Designing an antibody against a Vibrio winged helix-turn-helix protein

The starting design is an antibody Fv, a pair of heavy and light variable domains, that sits across loops, strands and a helix end of a winged helix-turn-helix domain-containing protein from Vibrio. All structures and binding outcomes here are computed, and none comes from an assay.

Target, possibly one domain of the protein: MLEKNISFIVDEWQFMPNEGQIQFADSCITIDNRLTKLLEFLCLNPGLTHTRDELIEEVWSGSVLTDQVVTQAVFELRKVLKTHSKRTSSYIVTVPKRGYRFDGEVRVEKVELQKPDFLKPALQNPASQKPGQLDVNERQSPPES

Starting design: VH: DVQLQESGPSLVKPSQTLSLTCSVTGDSFFYLGWSWIRKFPGNRLEYMGYVRLLGITSYNPSLKSRISITRDTSKNQYYLDLNSVTTEDTATYYCANFLGKYWGQGTLVTVSA VL: DIVLTQSPATLSVTPGNSVSLSCRASQSVSDALHWYQQKSHESPRLLIKFVTTLASGIPSRFSGSGSGTDFTLSINSVETEDFGMYFCQQVLRPPFTFGGGTKLEIK

This is the structural model for those sequences.
């Protein structure tokens, strides 16, 4: 499983995926793993439009069999964000006939990622890995002088 | 606040590889996704591609056989390699965050013999 | 690739007047369209994201409208600092192509 310690800052709130927690101005909300995986994926890809099929594959490794499960997860996450955040417009936007997009301004708090050694190629989304889809163009730079 | 700065050669010979570095600094910075964009003489902008935090890339099909975008997260640096350049690759090269809020100042690269 | 066609190529305006700049997409991009300003010797500056949302720090005299294939950037009461190039960009599908630009210049 991917071991990373990324914390997301969105407007006034902070999402800590490893704890499954969202810290708002006046509340701290724990969300289940299903919603945690979805919110993490959306926060990693702000402004990108994702089809329901892409969410099923990328977030839950294809283990979710129907679009209704995606719709329900989106509905629940919207409710949490609407109830507890100060923003009046939705963070998760439905793009008609295309899917969903996250419209929050997201910053990543620099936490030290557990650096993959060359024998751990699975530093991926917590939701799934896609062998062959993990052709990472990571380049080890020589030390600077 | 986030600062982006491109660095690399200003002159490259035809058939060589153009290699540029984007260095990202600030009090809080984004791992989310970084793009390379170039501006040709005549003010035409071309989206070259991006790399996301976990290394997934997308390249403009017009460049796909020549382009590589990589990253070193420990240095917070992002790299562009463009192989087999010609004079038509002469342009100002920018790095930018994925959504276009932050841009480097740009670096002019001239390809000539 | 989704082609964005901007018109006019050049627009001359006296400061204080209002202008509209056009961007047309070769296929629908829904609301996934951004507008940028680029002044001489500067980097592009995000003005408007997703058709209508002003970026942080952008004056309210800038506004955007449209959907699908036809988009407009409007500048109410142009100021001297507004002269320069304006670009649209679609952000629906990679590659995230740009329009050819409109040069806004003093009349």

Numbering runs sequentially along each chain. Antibody residues are marked heavy or light, and all others belong to the target.

Heavy L32 rests on a hydrophobic patch of L44, P46, V106 and V108, while heavy R52 hydrogen-bonds to N45. Heavy F98 and light F96 cover L48, heavy L99 meets G47, light F50 lies against G47 and R101, and light L92 touches R98. Salt bridges join heavy K101 and light K49 to E105, and light D31 to R101. This design is the first incumbent, the best so far, on which each candidate is built.

The first candidate combines heavy Y31R, heavy R52G and light S30G. Heavy Y31 has no steady contact, heavy R52 bonds to N45, and light S30 grazes V95 and R98. How does it compare with the incumbent? It is predicted to bind far worse and cannot be placed reliably on the target. Losing the N45 bond may contribute, but the substitutions cannot be separated.

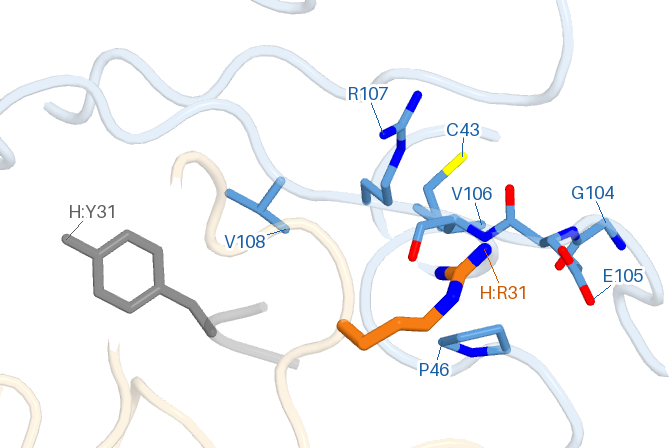
Heavy Y31R is laid onto the earlier pose near E105, V106 and R107, with the old side chain gray, the new one orange and target residues blue. Here and below, any dashes link polar atoms that lie close in one sampled model; a bond that most other predictions lack is treated as absent in the text.

Heavy S28Y and heavy Y31L replace residues without steady contacts, and light S30D replaces the serine grazing V95 and R98. Is binding better? No, it is predicted to be worse. Heavy Y28 reaches I9 and R107, and light D30 forms a salt bridge with R98 in a shifted pose. These added contacts do not explain the decline.

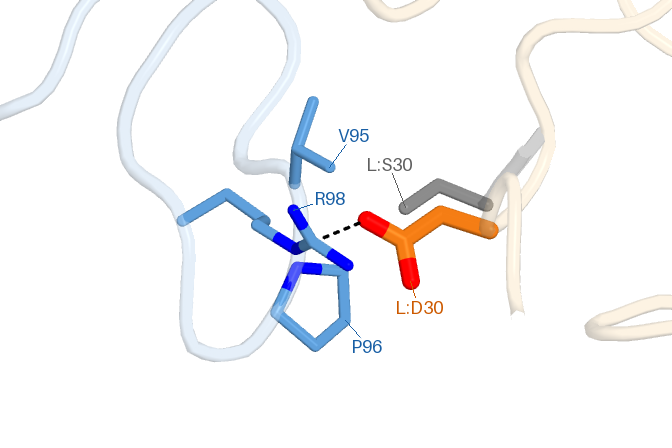
Light S30D is shown with V95, P96 and R98.

Light D31 pairs with R101. Does light D31L impair binding? Yes, predicted binding is severely impaired, and no dependable pose emerges. Leucine is similar in size to aspartate but uncharged, so this lone substitution suggests that R101 needs an acidic partner.

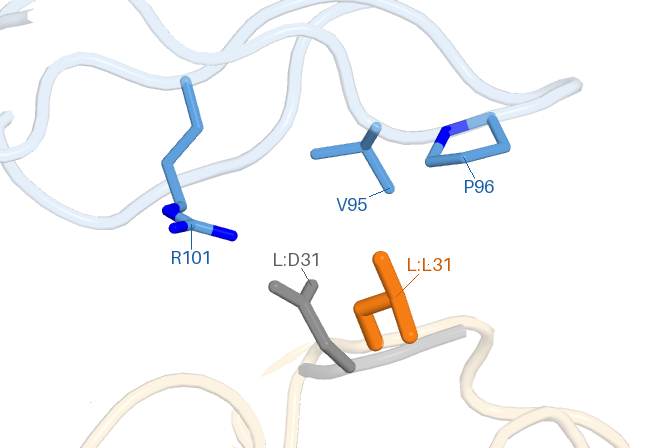
Light D31L is shown with V95, P96 and R101.

Heavy T57 brushes N137, and light L92 leans on R98. Can heavy T57S with light L92M out-bind the incumbent? No, it falls short in the prediction. The pose moves, heavy S57 has no steady contact, and light M92 still meets R98, leaving no clear cause.

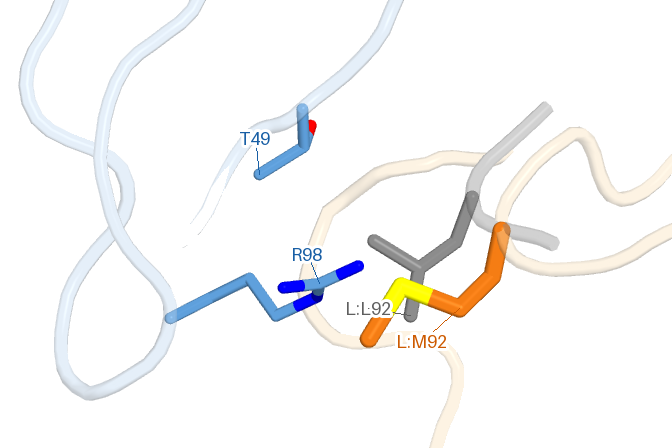
Light L92M is shown with T49 and R98.

Heavy L32 occupies the hydrophobic patch, while light A32 and light L54 lack steady contacts. Following heavy L32P, light A32E and light L54R, how does the antibody compare? It is predicted to bind better, and all three substitutions carry forward. Heavy P32 keeps P46, V106 and V108 but leaves L44, and heavy L99 leaves G47. Light E32 lies against V95 and takes over the R101 salt bridge from light D31, while light R54 makes no steady contact. The rigid proline or the glutamate's reach could be responsible.

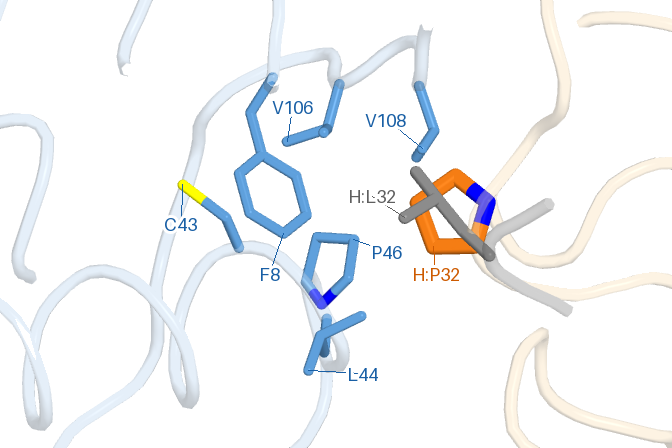
Heavy L32P is shown with L44, P46, V106 and V108.

Heavy L54 now rests on L44. Is binding better after heavy L54D? Yes, the prediction is far better, and this becomes the incumbent. Heavy D54 touches L2, and as the antibody resettles, heavy P32 gains L44, heavy Y50 gains L48 and heavy F98 gains P46. The aspartate forms no salt bridge, so the benefit probably comes from better seating of the surrounding residues.

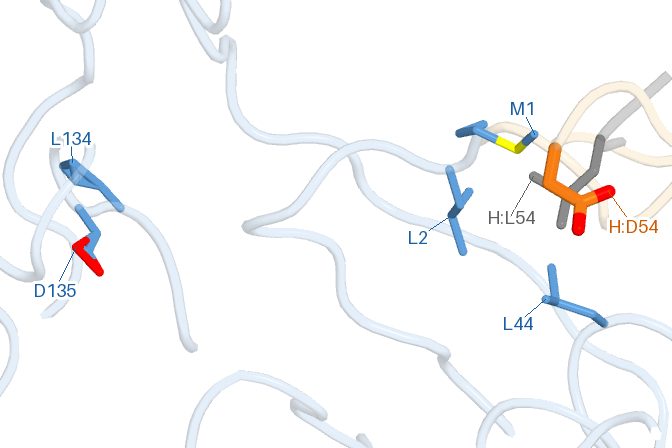
Heavy L54D is shown with M1, L2 and L44.

Heavy P32 fits against L44, P46, V106 and V108. Does heavy P32M impair binding? Yes, modelled binding drops sharply. Methionine retains only P46, heavy F29 leaves I9, and heavy D54 leaves L2, although heavy R52 gains a salt bridge with E58. A long, flexible side chain seems to suit this patch less well than compact proline.

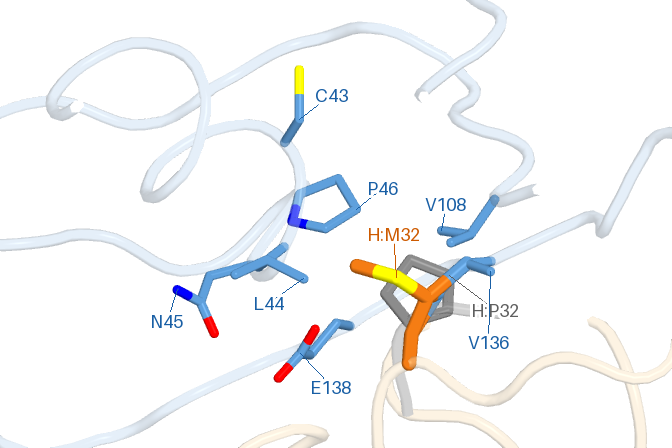
Heavy P32M is shown with L44, P46 and V108.

Heavy F29 touches I9, R107 and E109, heavy D54 touches L2, and heavy F98 covers P46 and L48. Can heavy F29I, heavy D54T and heavy F98Y together out-bind the incumbent? No, the candidate is predicted to fall far short. Heavy I29 meets R107 and V108, and heavy Y98 adds a hydrogen bond to the P46 backbone. Heavy T54 sits on L44, as leucine did, and heavy Y50 loses L48, hinting that the improved seating is partly undone.

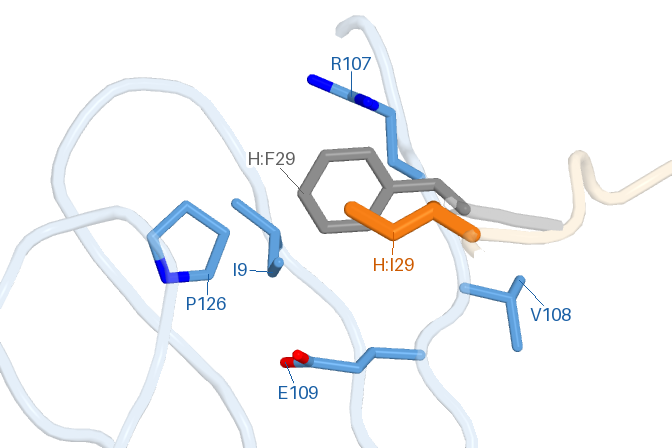
Heavy F29I is shown with I9, R107, V108 and E109.

Heavy R52 bonds to N45, while light E32 bonds to T49, touches V95 and pairs with R101. How does a candidate with heavy R52K and light E32S compare? It is predicted to bind comparably, so the incumbent stays. Heavy K52 preserves the N45 bond, light S32 hydrogen-bonds to R101, and light D31 resumes its salt bridge. The neighboring acid appears to cover for the missing glutamate.

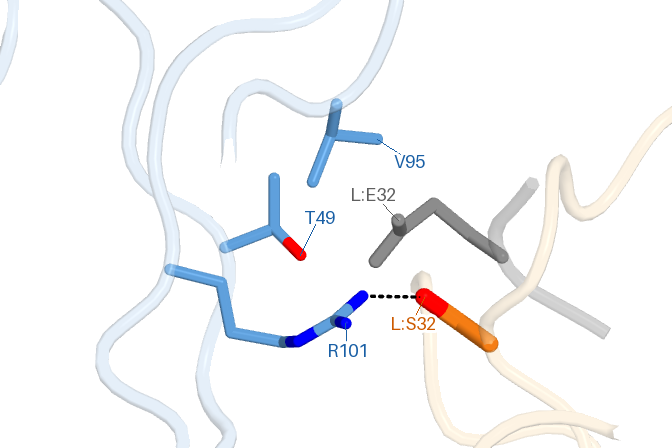
Light E32S is shown with T49, V95 and R101.

Heavy F30 bonds backbone to backbone with V108 and touches K110, heavy L53 contacts L2 and V108, and heavy Y102 has no steady partner. Is binding better after heavy F30Y, heavy L53T and heavy Y102R? No, the computed result is worse. Heavy Y30 keeps the backbone bond but loses K110, and heavy T53 only skims its neighbors. New salt bridges from heavy R102 to E105 and heavy D27 to R107 apparently fail to offset looser packing.

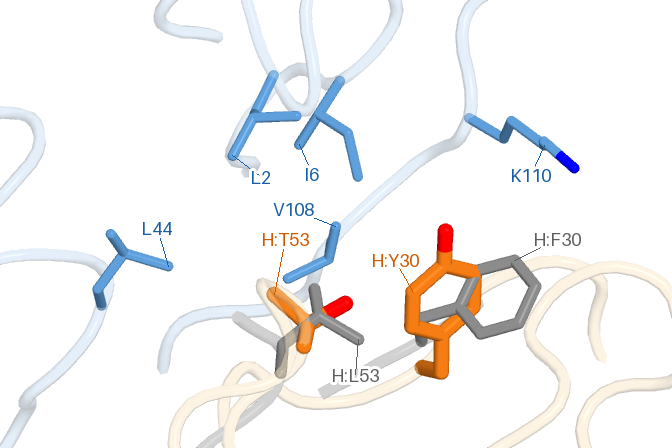
Heavy F30Y and heavy L53T are shown with L2, V108 and K110.

Heavy L53 spans L2 and V108, and heavy F98 spans P46 and L48. Do heavy L53A and heavy F98M impair binding? Yes, it is predicted to weaken. Heavy A53 keeps only V108, and heavy M98 only L48. Either loss of hydrophobic coverage could account for this.

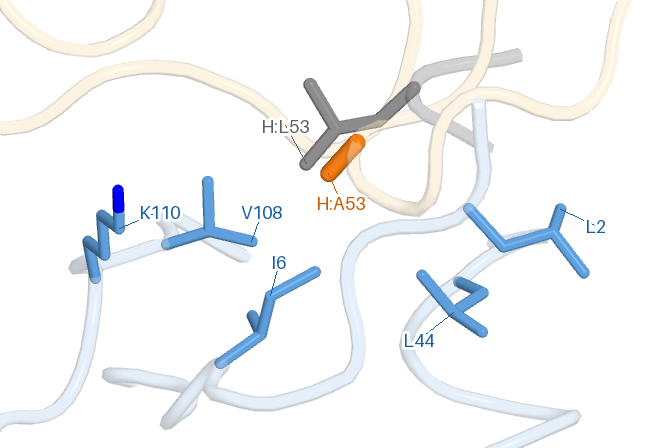
Heavy L53A is shown with L2, I6, L44 and V108.

Heavy F30Y, heavy D54A and heavy F98W alter the residues on V108 and K110, on L2, and on P46 and L48, respectively. Can this candidate out-bind the incumbent? No, its predicted binding is far weaker. Heavy A54 still touches L2, and heavy W98 adds N45 and a bond to the P46 backbone. However, heavy Y30 keeps just its backbone bond, heavy P32 loses L44 and heavy Y50 loses L48. The larger rings or the missing aspartate may unsettle the fit.

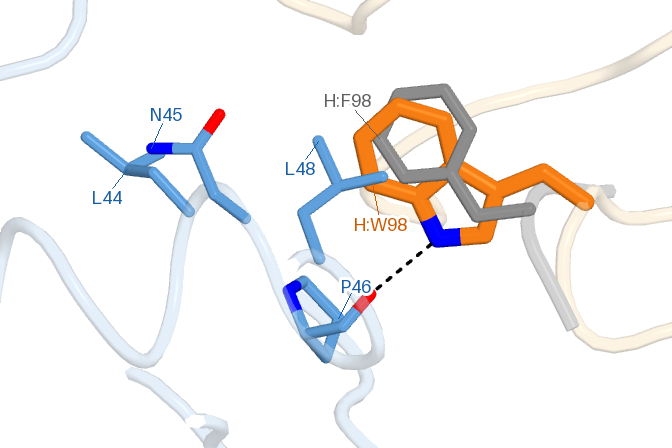
Heavy F98W is shown with N45, P46 and L48.

Heavy R52 lies along N45 and hydrogen-bonds to it. Following heavy R52T alone, how does binding compare? It is predicted to be worse. Threonine scarcely reaches N45, and heavy F98 slips off P46. Polarity without sufficient length seems inadequate here.

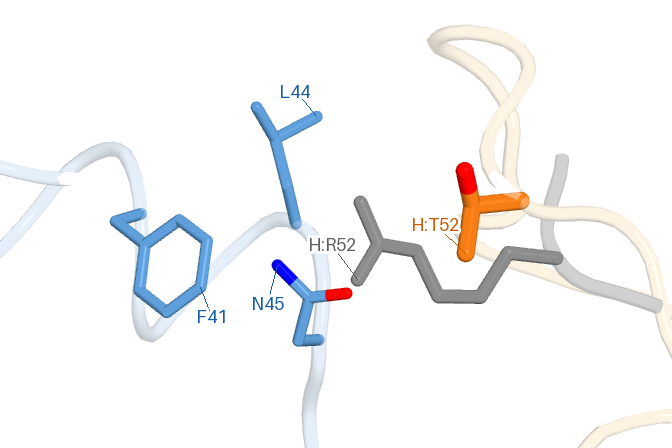
Heavy R52T is shown with F41, L44 and N45.

Heavy R52L replaces the same N45 partner, and light R93M replaces a positive charge close to the similarly charged R98. Is binding better? No, it comes out worse in the model. Heavy L52 only grazes L44, N45 and L48, and light M93 has no steady contact. Any relief from repulsion is probably outweighed by the lost hydrogen bond.

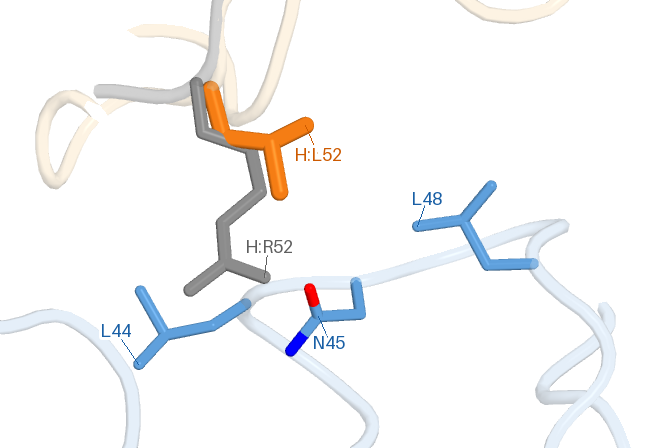
Heavy R52L is shown with L44, N45 and L48, with the old antibody laid onto the new pose.

Heavy Y50 rests against L48. Does heavy Y50E impair binding? Yes, predicted binding declines. Glutamate hardly touches L48, and a charged group is likely a poor replacement for an aromatic face beside leucine.

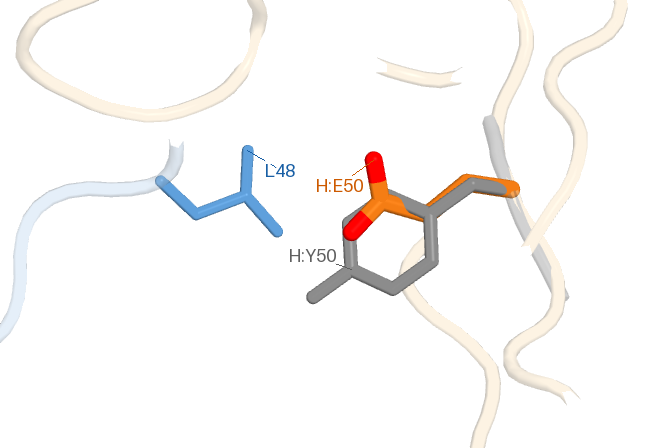
Heavy Y50E is shown with L48, with the old antibody laid onto the new pose.

Heavy F29 contacts I9, R107 and E109, while heavy I56 has no steady partner. Can heavy F29Y with heavy I56K out-bind the incumbent? Yes, it is predicted to, and both substitutions are kept. Heavy Y29 holds I9 and R107 but leaves E109, and heavy K56 forms a salt bridge with E58. That charge pair is a plausible cause, though neither substitution is tested alone.

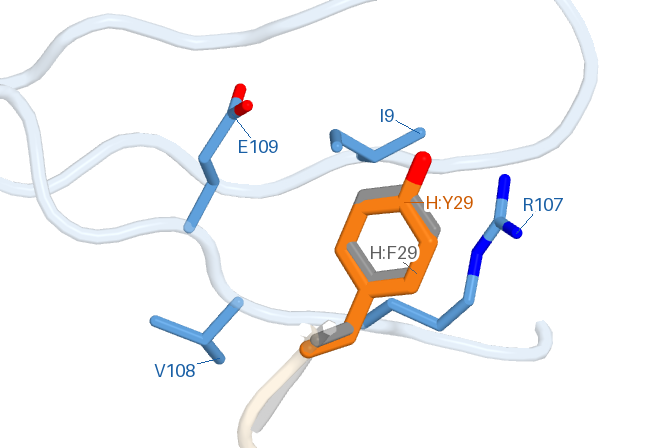
Heavy F29Y is shown with I9, R107 and E109.

This last candidate is the best overall, with a confidently modelled interface and far better predicted binding than the start. It carries heavy F29Y, heavy L32P, heavy L54D, heavy I56K, light A32E and light L54R.

Final design: VH: DVQLQESGPSLVKPSQTLSLTCSVTGDSYFYPGWSWIRKFPGNRLEYMGYVRLDGKTSYNPSLKSRISITRDTSKNQYYLDLNSVTTEDTATYYCANFLGKYWGQGTLVTVSA VL: DIVLTQSPATLSVTPGNSVSLSCRASQSVSDELHWYQQKSHESPRLLIKFVTTRASGIPSRFSGSGSGTDFTLSINSVETEDFGMYFCQQVLRPPFTFGGGTKLEIK

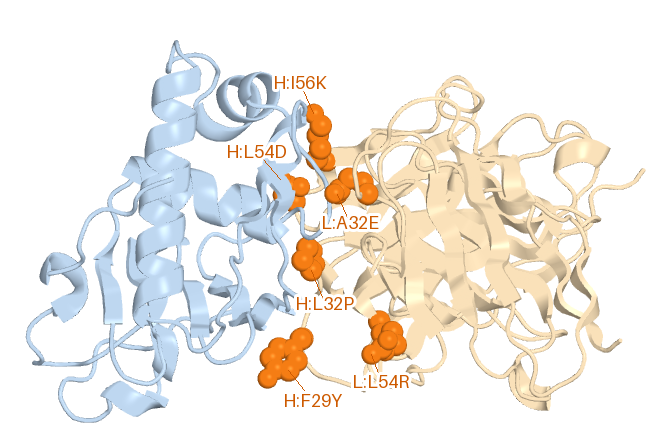
The final complex shows the target in pale blue and the antibody in pale orange, with side chains that differ from the start as orange spheres.

Against this target, the predictions favor a closely fitted hydrophobic center. Compact heavy P32 sits on L44, P46, V106 and V108, heavy L53 spans L2 and V108, and aromatic heavy Y50, heavy F98 and light F96 surround L48. Heavy F30 pairs with the V108 backbone, beside a ring at heavy position 29 on I9 and R107. Aspartate at heavy position 54 gives the clearest single gain, apparently by improving this fit.

Around that center, they favor a long hydrogen-bond donor at heavy position 52 for N45, an acid at light position 31 or 32 for R101, and lysines facing E105 and probably E58. They disfavor methionine at heavy position 32, glutamate at heavy position 50, short or nonpolar residues at heavy position 52, leaving R101 without an acid, and adding polar contacts at the expense of central packing.